Tuning a two-helix minibinder against a Paenibacillus collagen-like protein

The starting design was a 65-residue minibinder that laid two helices across the strands and nearby loops of its target, a collagen triple helix repeat-containing protein from Paenibacillus. All structures and binding effects described here were computed, not measured.

Target sequence: MAGPQGPQGLTGPQGPAGPQGPAGVGQIAFRCSDEQQTIAPALVAGGQGGAVSFTDSISNTTAISFPGPTTISINQAGVYHISWEVFPVEGNTVFGLFYDPDAAGPTPPSLVLCSNYGSGSGNQSYQGQVVTTLAAGGILTLNRMDSMGTVILQNGISGGGVTTPTVSASIVIEKIA

Starting binder: GSSSSSSSNRLARILRKVIYKILKEYLKKGTPEHKEIKKQFEKFLKKYKKYISPKDYKELMKLLD

Backbone model:
């Protein structure tokens, strides 16, 4: 994904913020996945495991762009409210947000503090959220953090001979200041 | 609290928030930007119709107006 012009899935108005968006209106982006996905474990418990992929996106802002299916570019420094949801088959899963403040630079990604949440129950969606300050130029990802076995984020749940469809993951990224 | 279907209820709730913020708060109705984003949301909701209850789908589609 070079030169992020044009197609970022369901892209909002381009550079909709001139110097800034209207006063009192946040900049917001949303992604979700309608596909089942297998997420690699972290090598060490609490570390950065595989990233969640998103199949669809909507954004009204240039502060937040989507270079790839797992990657979220933070293009303006600011205070962000970020919320996410996942729907794993397995219990004992943990997910959290990681931020690489220099993208391709030497700084490794690190956990966004207080963004990591888990559940002991399988076949149950759960969410996390955080408000954090992010520097411009970095890449945000949602990552598995447990080092256990297989984790599948599912796009449906079966019961009584019927499968009810669901998204496997979603994320909302909102620049609030 | 809500004990209803958690994933589909959550998607509808998120979509309501995102649609409202973009189409009702941020973009001015009647502008080309508003019309383009409305079209994108219509396409998105159609793709995700089976993930949303019929009642929520109707409400979200109405919110685009």
């Amino acid at each position: 994904m070079a030169g992020p012009q044009g197609p970022q899935g369901l892209t909002g108005p381009q550079g909709p913020a001139g110097p800034q968006g209207p006063a009192g209106v946040g900049q917001i982006a949303f992604r979700c996945s309608d596909e089942q996905q297998t997420i690699a474990p972290a090598l060490v418990a609490g570390g950065q495991g595989g990233a969640v992929s998103f199949t669809d996106s909507i954004s009204n802002t240039t502060a937040i762009s989507f270079p790839g299916p797992t990657t979220i570019s933070i293009n303006q420094a600011g205070v962000y409210h970020i919320s996410w949801e996942v729907f794993p088959v397995e219990g004992n899963t943990v997910f959290g947000l990681f931020y690489d403040p220099d993208a391709a630079g030497p700084t490794p990604p690190s956990l966004v503090l207080c963004s990591n949440y888990g559940s002991g129950s399988g076949n149950q969606s759960y969410q996390g959220q955080v408000v954090t300050t992010l520097a411009a130029g970095g890449i945000l990802t949602l990552n598995r953090m447990d080092s256990m076995g297989t984790v599948i984020l599912q796009n449906g749940i079966s019961g009584g001979g019927v499968t009810t469809p669901t998204v496997s993951a979603s994320i909302v990224i909102e620049k609030i200041a | 609290g809500s004990s209803s279907s958690s994933s589909s209820n959550r998607l509808a709730r998120i979509l309501r928030k995102v649609i409202y913020k973009i189409l009702k708060e941020y973009l001015k109705k009647g502008t080309p930007e508003h019309k383009e984003i409305k079209k994108q949301f219509e396409k998105f909701l159609k793709k995700y119709k089976k993930y949303i209850s019929p009642k929520d789908y109707k409400e979200l589609m109405k919110l685009l107006d």

On the binder's first helix, Ile14, Leu15 and Val18 gathered around target Phe30, flanked by salt bridges to target Glu85 and Glu174. The second helix set a row of aromatic side chains against target Ile58, Cys32, Asp56 and the loop from Pro165 to Val167. Each trial mutated the running best, initially this design.

The first trial combined p.Ser6Val, p.Arg13Lys, p.Leu15Phe and p.Glu33Asp. On the first helix, Ser6 had hydrogen-bonded to target Ser125 and Leu15 had rested on target Phe30, while binder Arg13 and Glu33 had no consistent partners. This variant was predicted to be a weaker binder than the running best. It could not be placed reliably on the target, so crowding by the new ring is only one possible explanation.

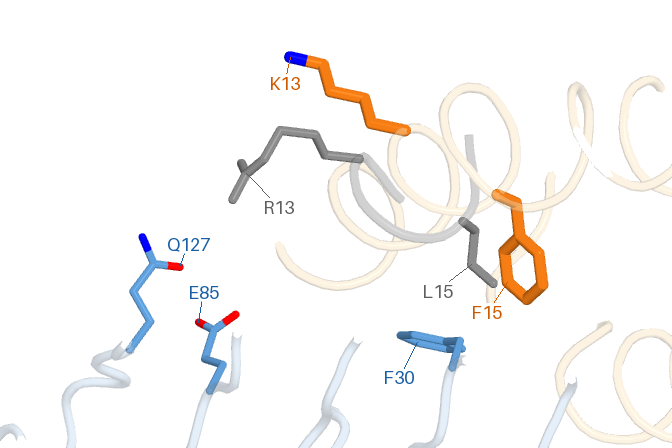
Binder mutations p.Leu15Phe and p.Arg13Lys, with old side chains in gray, new ones in orange, and target Phe30, Glu85 and Gln127 in blue. The close-ups each come from a single predicted structure, whose polar contacts are dashed; the text follows the consensus of the predictions, so the two can differ.

The second trial introduced p.Lys17Arg, p.Tyr26Ile, p.Phe44Ser and p.Tyr51Glu. Lys17 had paired with target Glu174, Tyr26 had touched target Pro22 and Val25, Phe44 had covered the patch around target Phe30, and Tyr51 had lain along the target's Pro165 loop. Upon these mutations, the complex was predicted to form less readily. No dependable binding arrangement emerged. Removing three aromatic rings probably cost packing, though their effects could not be separated.

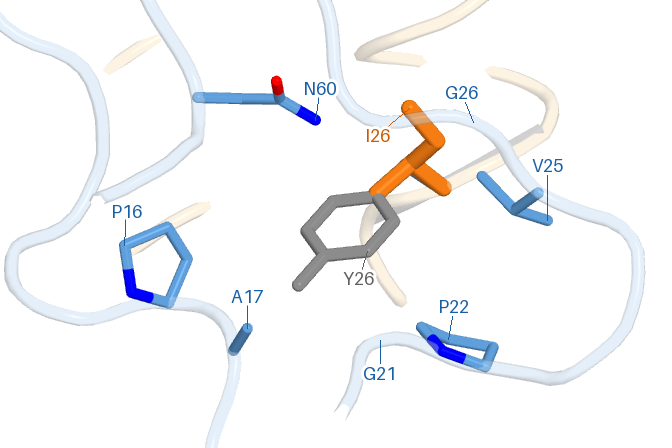
The p.Tyr26Ile mutation, overlaid on the earlier design's pose, with target Pro22, Val25 and Gly26.

The third trial made p.Phe44Leu alone, in the second helix, where the ring had contacted target Phe30, Cys32, Asp56 and Ile58. Relative to the running best, it greatly strengthened the predicted association and was carried forward. Leucine kept those partners except Cys32, and the binder shifted. Val18 reached target Val172, and Tyr26 met target Ile28 and hydrogen-bonded to target Glu174, while binder Lys17 lost its salt bridge and Lys21 left target Ile28. A smaller but still hydrophobic side chain may have let both helices settle more comfortably.

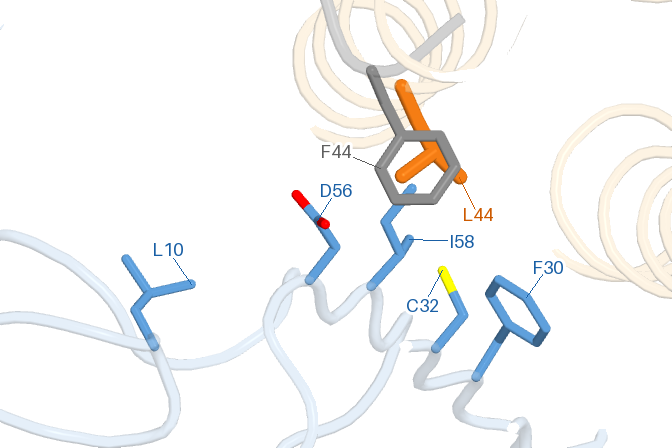
The p.Phe44Leu mutation with target Phe30, Cys32, Asp56 and Ile58.

The fourth trial tested p.Tyr51His, further along that helix, where tyrosine now touched target Asp34, Pro165 and Thr166. The variant was about the same as the running best in predicted binding and was not kept. Histidine lay against target Pro165 through Val167 and hydrogen-bonded to the Thr166 backbone, while binder Lys50 lost touch with target Pro165. Gains and losses seemingly balanced.

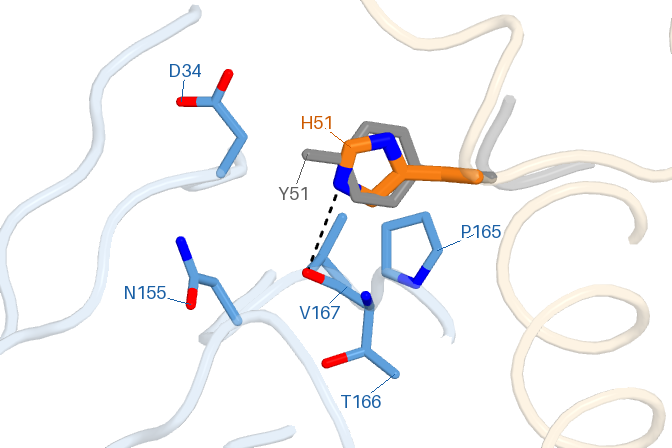
The p.Tyr51His mutation with target Asp34, Pro165, Thr166 and Val167.

In the fifth trial, p.Ile37Phe replaced a second-helix residue that leaned on target Ile58. With this mutation, the complex was expected to form far less readily. The ring reached target Ile58, Ser59 and Asn60, but binder Gln40 and Leu44 both came away from target Ile58. Its bulk probably won contacts at the expense of its neighbours.

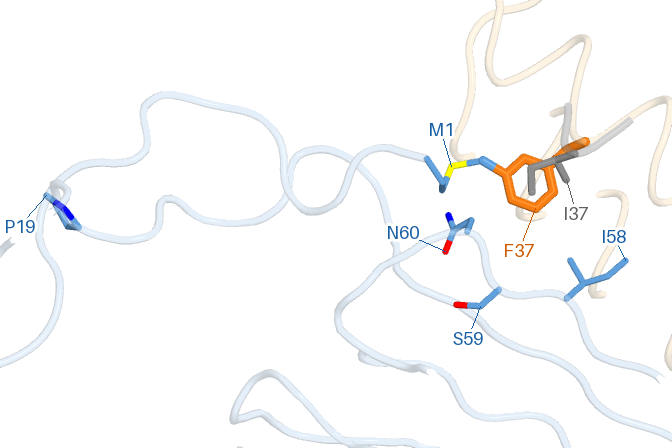
The p.Ile37Phe mutation with target Ile58, Ser59 and Asn60.

The sixth trial made p.Leu11Phe in the first helix, where leucine had touched target Val167. This strengthened the modelled association relative to the running best and was retained. Phenylalanine spanned target Val167 and Cys32, and binder Arg10 gained contact with target Gln127. The ring appeared to fill a nonpolar space that leucine could not reach across.

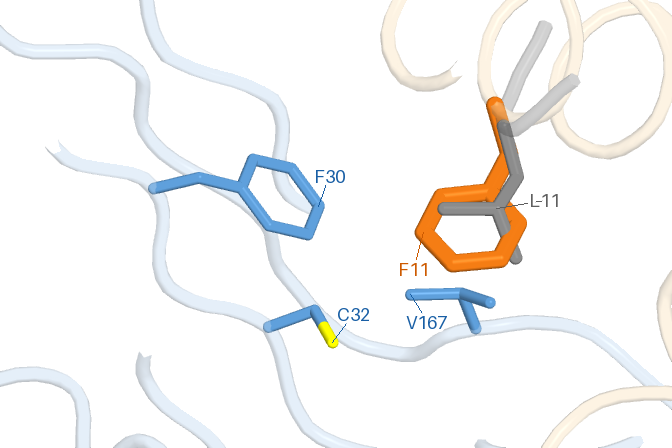
The p.Leu11Phe mutation with target Phe30, Cys32 and Val167.

The seventh trial paired p.Lys21Ala with p.Tyr26Lys, late in the first helix. Lys21 had formed a salt bridge with target Glu174, and Tyr26 had covered target Gly26 and Ile28. The variant was predicted to be a much weaker binder. In a shifted pose, Ala21 touched target Ile28, Lys26 met target Val25 and Gly26, and binder Ile22 reached target Ile58. These contacts apparently could not replace the charge pair, the ring, or both.

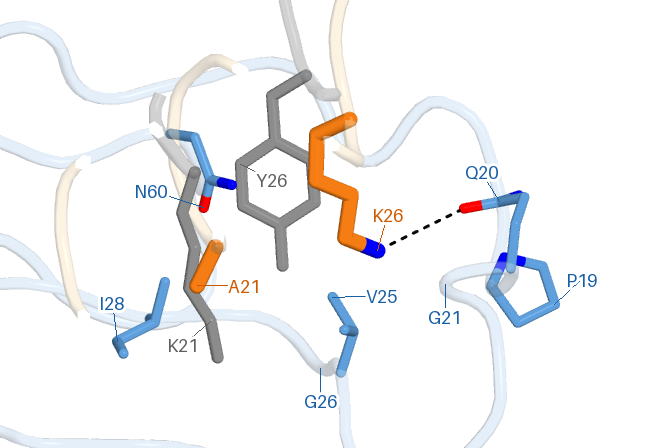
The p.Tyr26Lys and p.Lys21Ala mutations with target Val25, Gly26 and Ile28.

The eighth trial combined p.Ser4Ala, at a site with no regular partner near the binder's amino terminus, and p.Ile37Leu, at the contact with target Ile58. Upon these mutations, the complex was predicted to form more readily, and both were kept. Ala4 nestled against target Ile157 and Thr164, Leu37 met target Asn60, and binder Ser3 gained a hydrogen bond to the backbone of target Asn123. A new nonpolar foothold, leucine's different branching, or both could explain the gain.

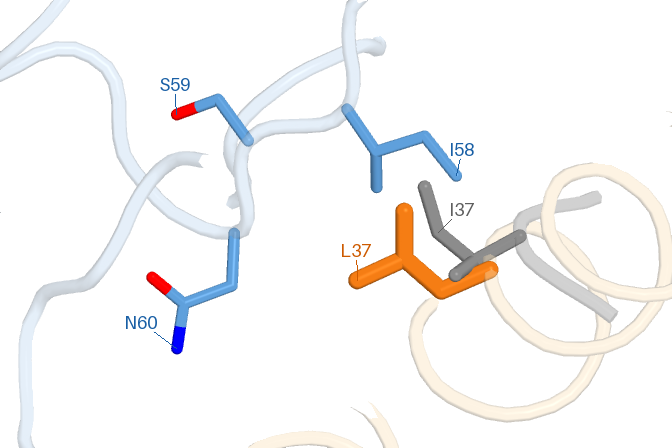
The p.Ile37Leu mutation with target Ile58, Ser59 and Asn60.

The ninth trial brought together p.Arg10Tyr, p.Tyr26Phe, p.Leu37Ile and p.Phe41Tyr. Arg10 had bonded to target Glu85 and Ser125, and Tyr26 to target Glu174, while binder Leu37 and Phe41 had rested on target Asn60 and Ile58, respectively. Relative to the running best, the set greatly weakened the computed association. The pose was uncertain, but losing the arginine's charge and the tyrosine's hydroxyl plausibly undid polar links to the two glutamates.

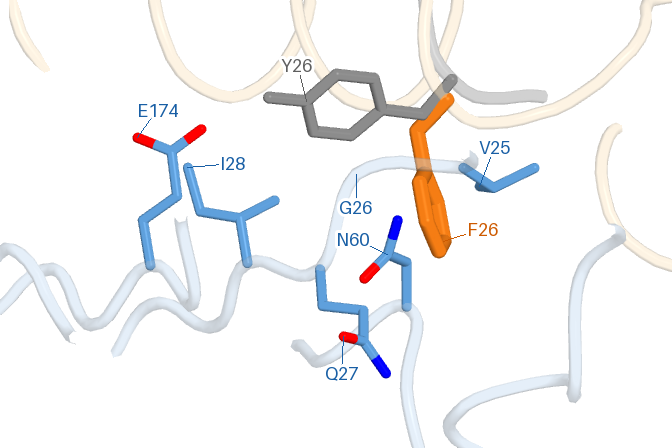
The p.Tyr26Phe mutation, overlaid on the earlier design's pose, with target Gly26, Ile28 and Glu174.

The tenth trial made p.Phe11Ile and p.Tyr48Phe. Phe11 had bridged target Cys32 and Val167, and Tyr48, on the second helix, had packed nearby while hydrogen-bonding to target Thr55, Asp56 and the Asp34 backbone. This variant was a far weaker binder in the predictions. Phe48 preserved the packing but none of those bonds, and Ile11 exchanged target Cys32 for Phe30. Either the missing hydroxyl or the missing ring could have been costly.

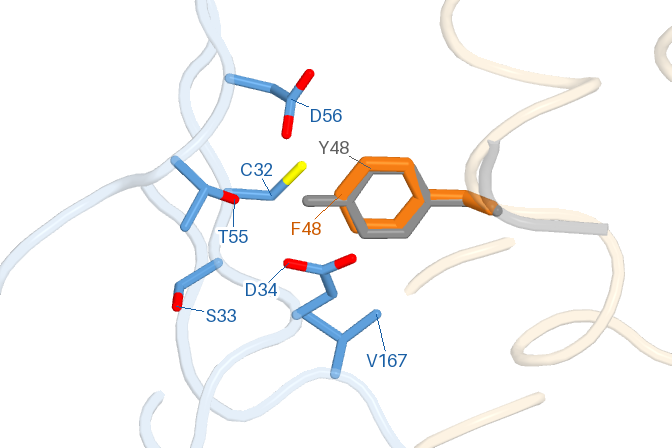
The p.Tyr48Phe mutation with target Cys32, Asp34, Thr55 and Asp56.

The eleventh trial, p.Phe11Leu, restored the original residue at the contact with target Cys32 and Val167. Upon this reversal, the complex was expected to form less readily. Leucine held only target Val167, and binder Ser3, Ala4 and Tyr48 lost their respective contacts with target Asn123, Thr164 and Ser33. This agreed with the sixth trial and suggested that the ring also helped seat other residues.

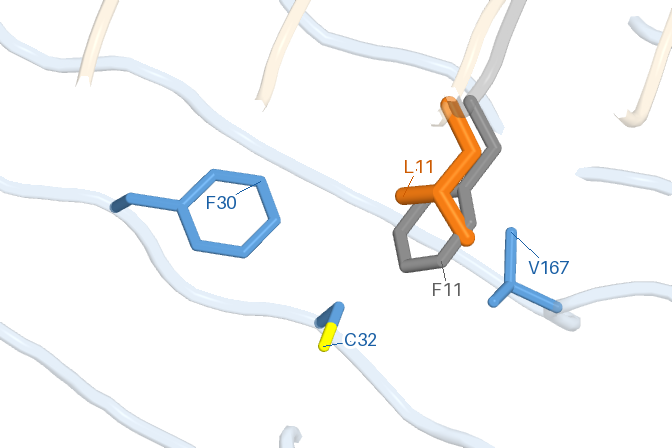
The p.Phe11Leu mutation with target Phe30, Cys32 and Val167.

The twelfth trial changed the same ring with p.Phe11Val and added p.Leu37Lys, where leucine had touched target Asn60. The pair sharply weakened the predicted association relative to the running best. Val11 reached only target Val167, and Lys37 hydrogen-bonded to the backbone of target Ser59. The binder shifted, gaining contacts midway along its first helix but losing those of its Ser3, Ala4 and Ser7. The loosened tip resembled the previous trial and may again have reflected the missing ring, although the lysine could have contributed.

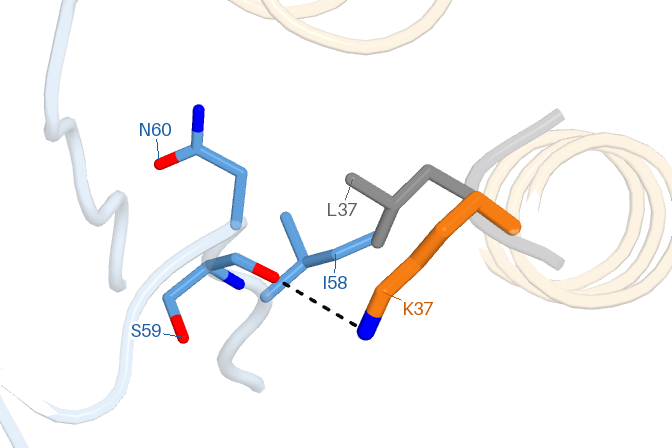
The p.Leu37Lys mutation with target Ile58, Ser59 and Asn60.

The thirteenth trial placed p.Glu33Pro and p.Phe41Asp in the second helix. Glu33 had no lasting contact, whereas Phe41 had sat against target Ile58. The variant was predicted to bind much more weakly than the running best, and it had no well-defined position on the target. Proline can disrupt a helix, and a carboxylate is a poor partner for isoleucine, so either might have been responsible.

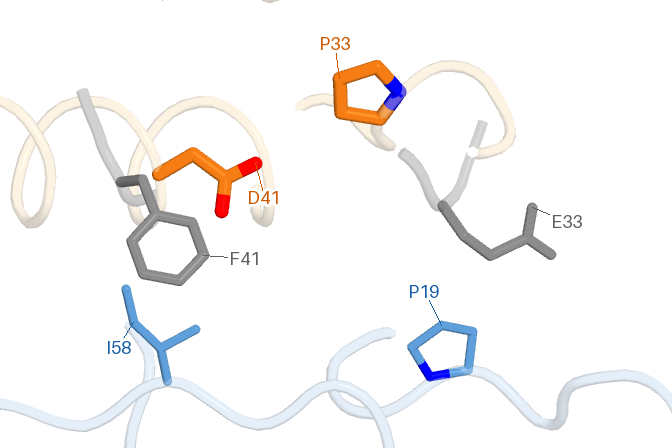
The p.Phe41Asp and p.Glu33Pro mutations, overlaid on the earlier design's pose, with target Pro19 and Ile58.

The fourteenth trial combined p.Ser8Asn, p.Ile14Arg, p.Ile22Met and p.Tyr51His. Ser8 had lacked a stable partner, Ile14 had touched target Phe30, Ile22 had met target Ile28 and Asn60, and Tyr51 had engaged target Asp34 and the Pro165 loop. With these mutations, the modelled complex formed more readily, and all four were carried forward.

Binder Asn8 and His51 hydrogen-bonded to the backbones of target Pro165 and Thr166, respectively. Arg14 lay over target Phe30 and Val172, hydrogen-bonded to target Ser83 and Ser170, and paired with target Glu85, a setting suited to its long stem and charged tip. Met22 stretched across target Ile28, Ala29 and Ile58 through Asn60. The histidine had changed little by itself earlier, hinting that the gain came from the first helix, but no single mutation could be credited.

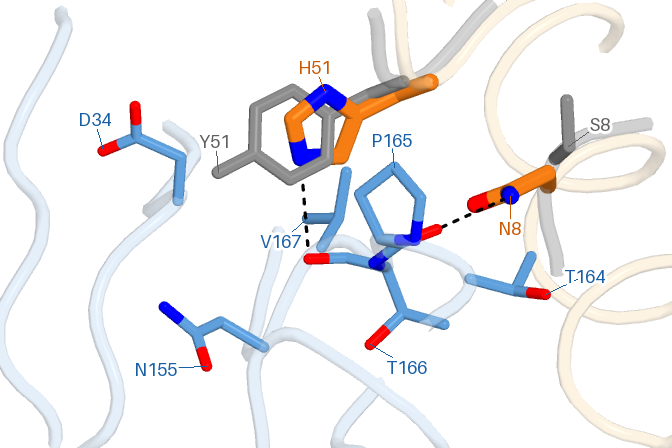
The p.Tyr51His and p.Ser8Asn mutations with target Asp34, Pro165, Thr166 and Val167.

The fifteenth trial tested p.Glu25Tyr, at a first-helix position with no persistent target contact. It did not appreciably alter the predicted association, and the running best stood. Tyrosine only grazed target Pro19. Binder Arg14 lost its packing and salt bridge, so the contacts did not readily explain the even result.

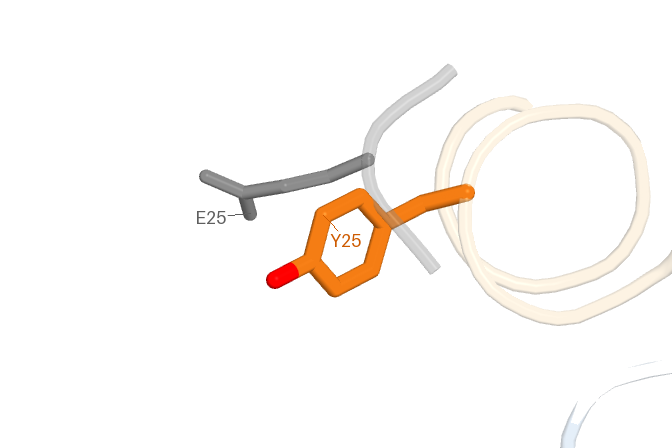
The p.Glu25Tyr mutation, with no target residue near enough to be drawn.

The sixteenth trial made p.Ser7His and p.Arg16Lys in the first helix. Ser7 had touched target Phe87, while Arg16 had no regular partner. The variant was essentially no different from the running best in predicted binding and was not adopted. His7 hydrogen-bonded to target Glu85, Ser125 and the Val167 backbone, and binder Lys16 stayed free. Binder Asn8 and Phe11 gained packing while Arg14 lost it. The cost of stripping water from polar groups may have offset the new bonds.

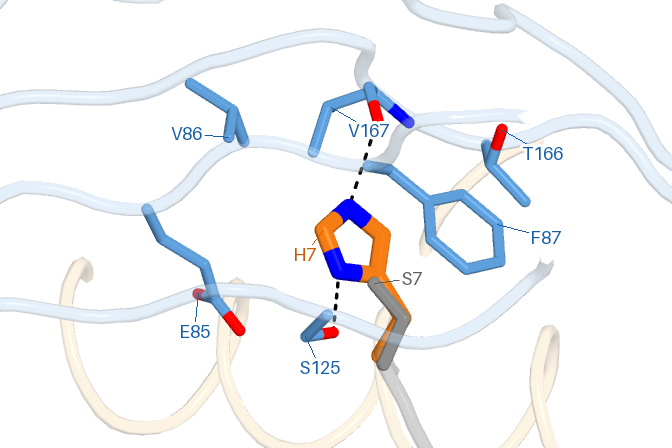
The p.Ser7His mutation with target Glu85, Phe87, Ser125 and Val167.

The best design overall came from the fourteenth trial and carried p.Ser4Ala, p.Ser8Asn, p.Leu11Phe, p.Ile14Arg, p.Ile22Met, p.Ile37Leu, p.Phe44Leu and p.Tyr51His. It was predicted to bind far better than the start, with a confidently modelled interface.

Final binder: GSSASSSNNRFARRLRKVIYKMLKEYLKKGTPEHKELKKQFEKLLKKYKKHISPKDYKELMKLLD

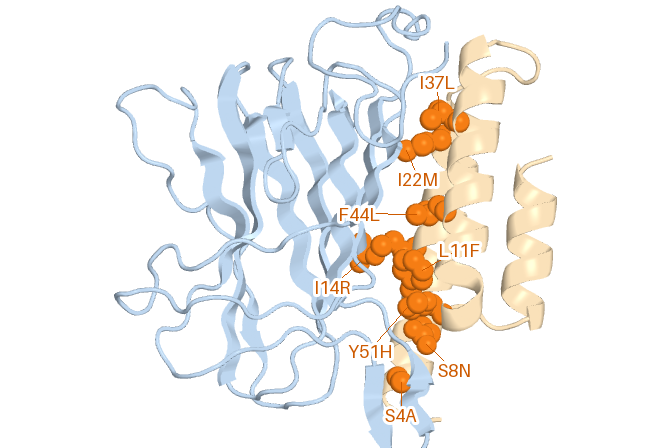
The whole final complex, with the target in pale blue, the binder in pale orange, and side chains that differ from the start as orange spheres.

The predictions favored a binder with closely fitted hydrophobic side chains over target Phe30, Cys32, Ile58 and Val167. The clearest evidence was for leucine over phenylalanine at binder position 44 and phenylalanine over leucine at position 11, with Leu15, Val18 and Phe41 completing the binder's core. Binder Ala4, Asn8, Arg14, Met22 and Leu37 were favored only in combinations, and position 51 accepted either tyrosine or histidine.

Around that core, the favored designs kept binder Arg10 and Lys21 as positive charges facing target Glu85 and Glu174, binder Lys47 facing target Asp34 and Asp56, and hydrogen-bonding tyrosines at binder positions 26 and 48, although none was tested alone. The predictions argued against a bulky ring at binder position 37 and, less directly, against smaller side chains at 11 and polar or charged ones at 37, 41 and 44. Added contacts were not enough by themselves, especially when neighbouring residues lost theirs.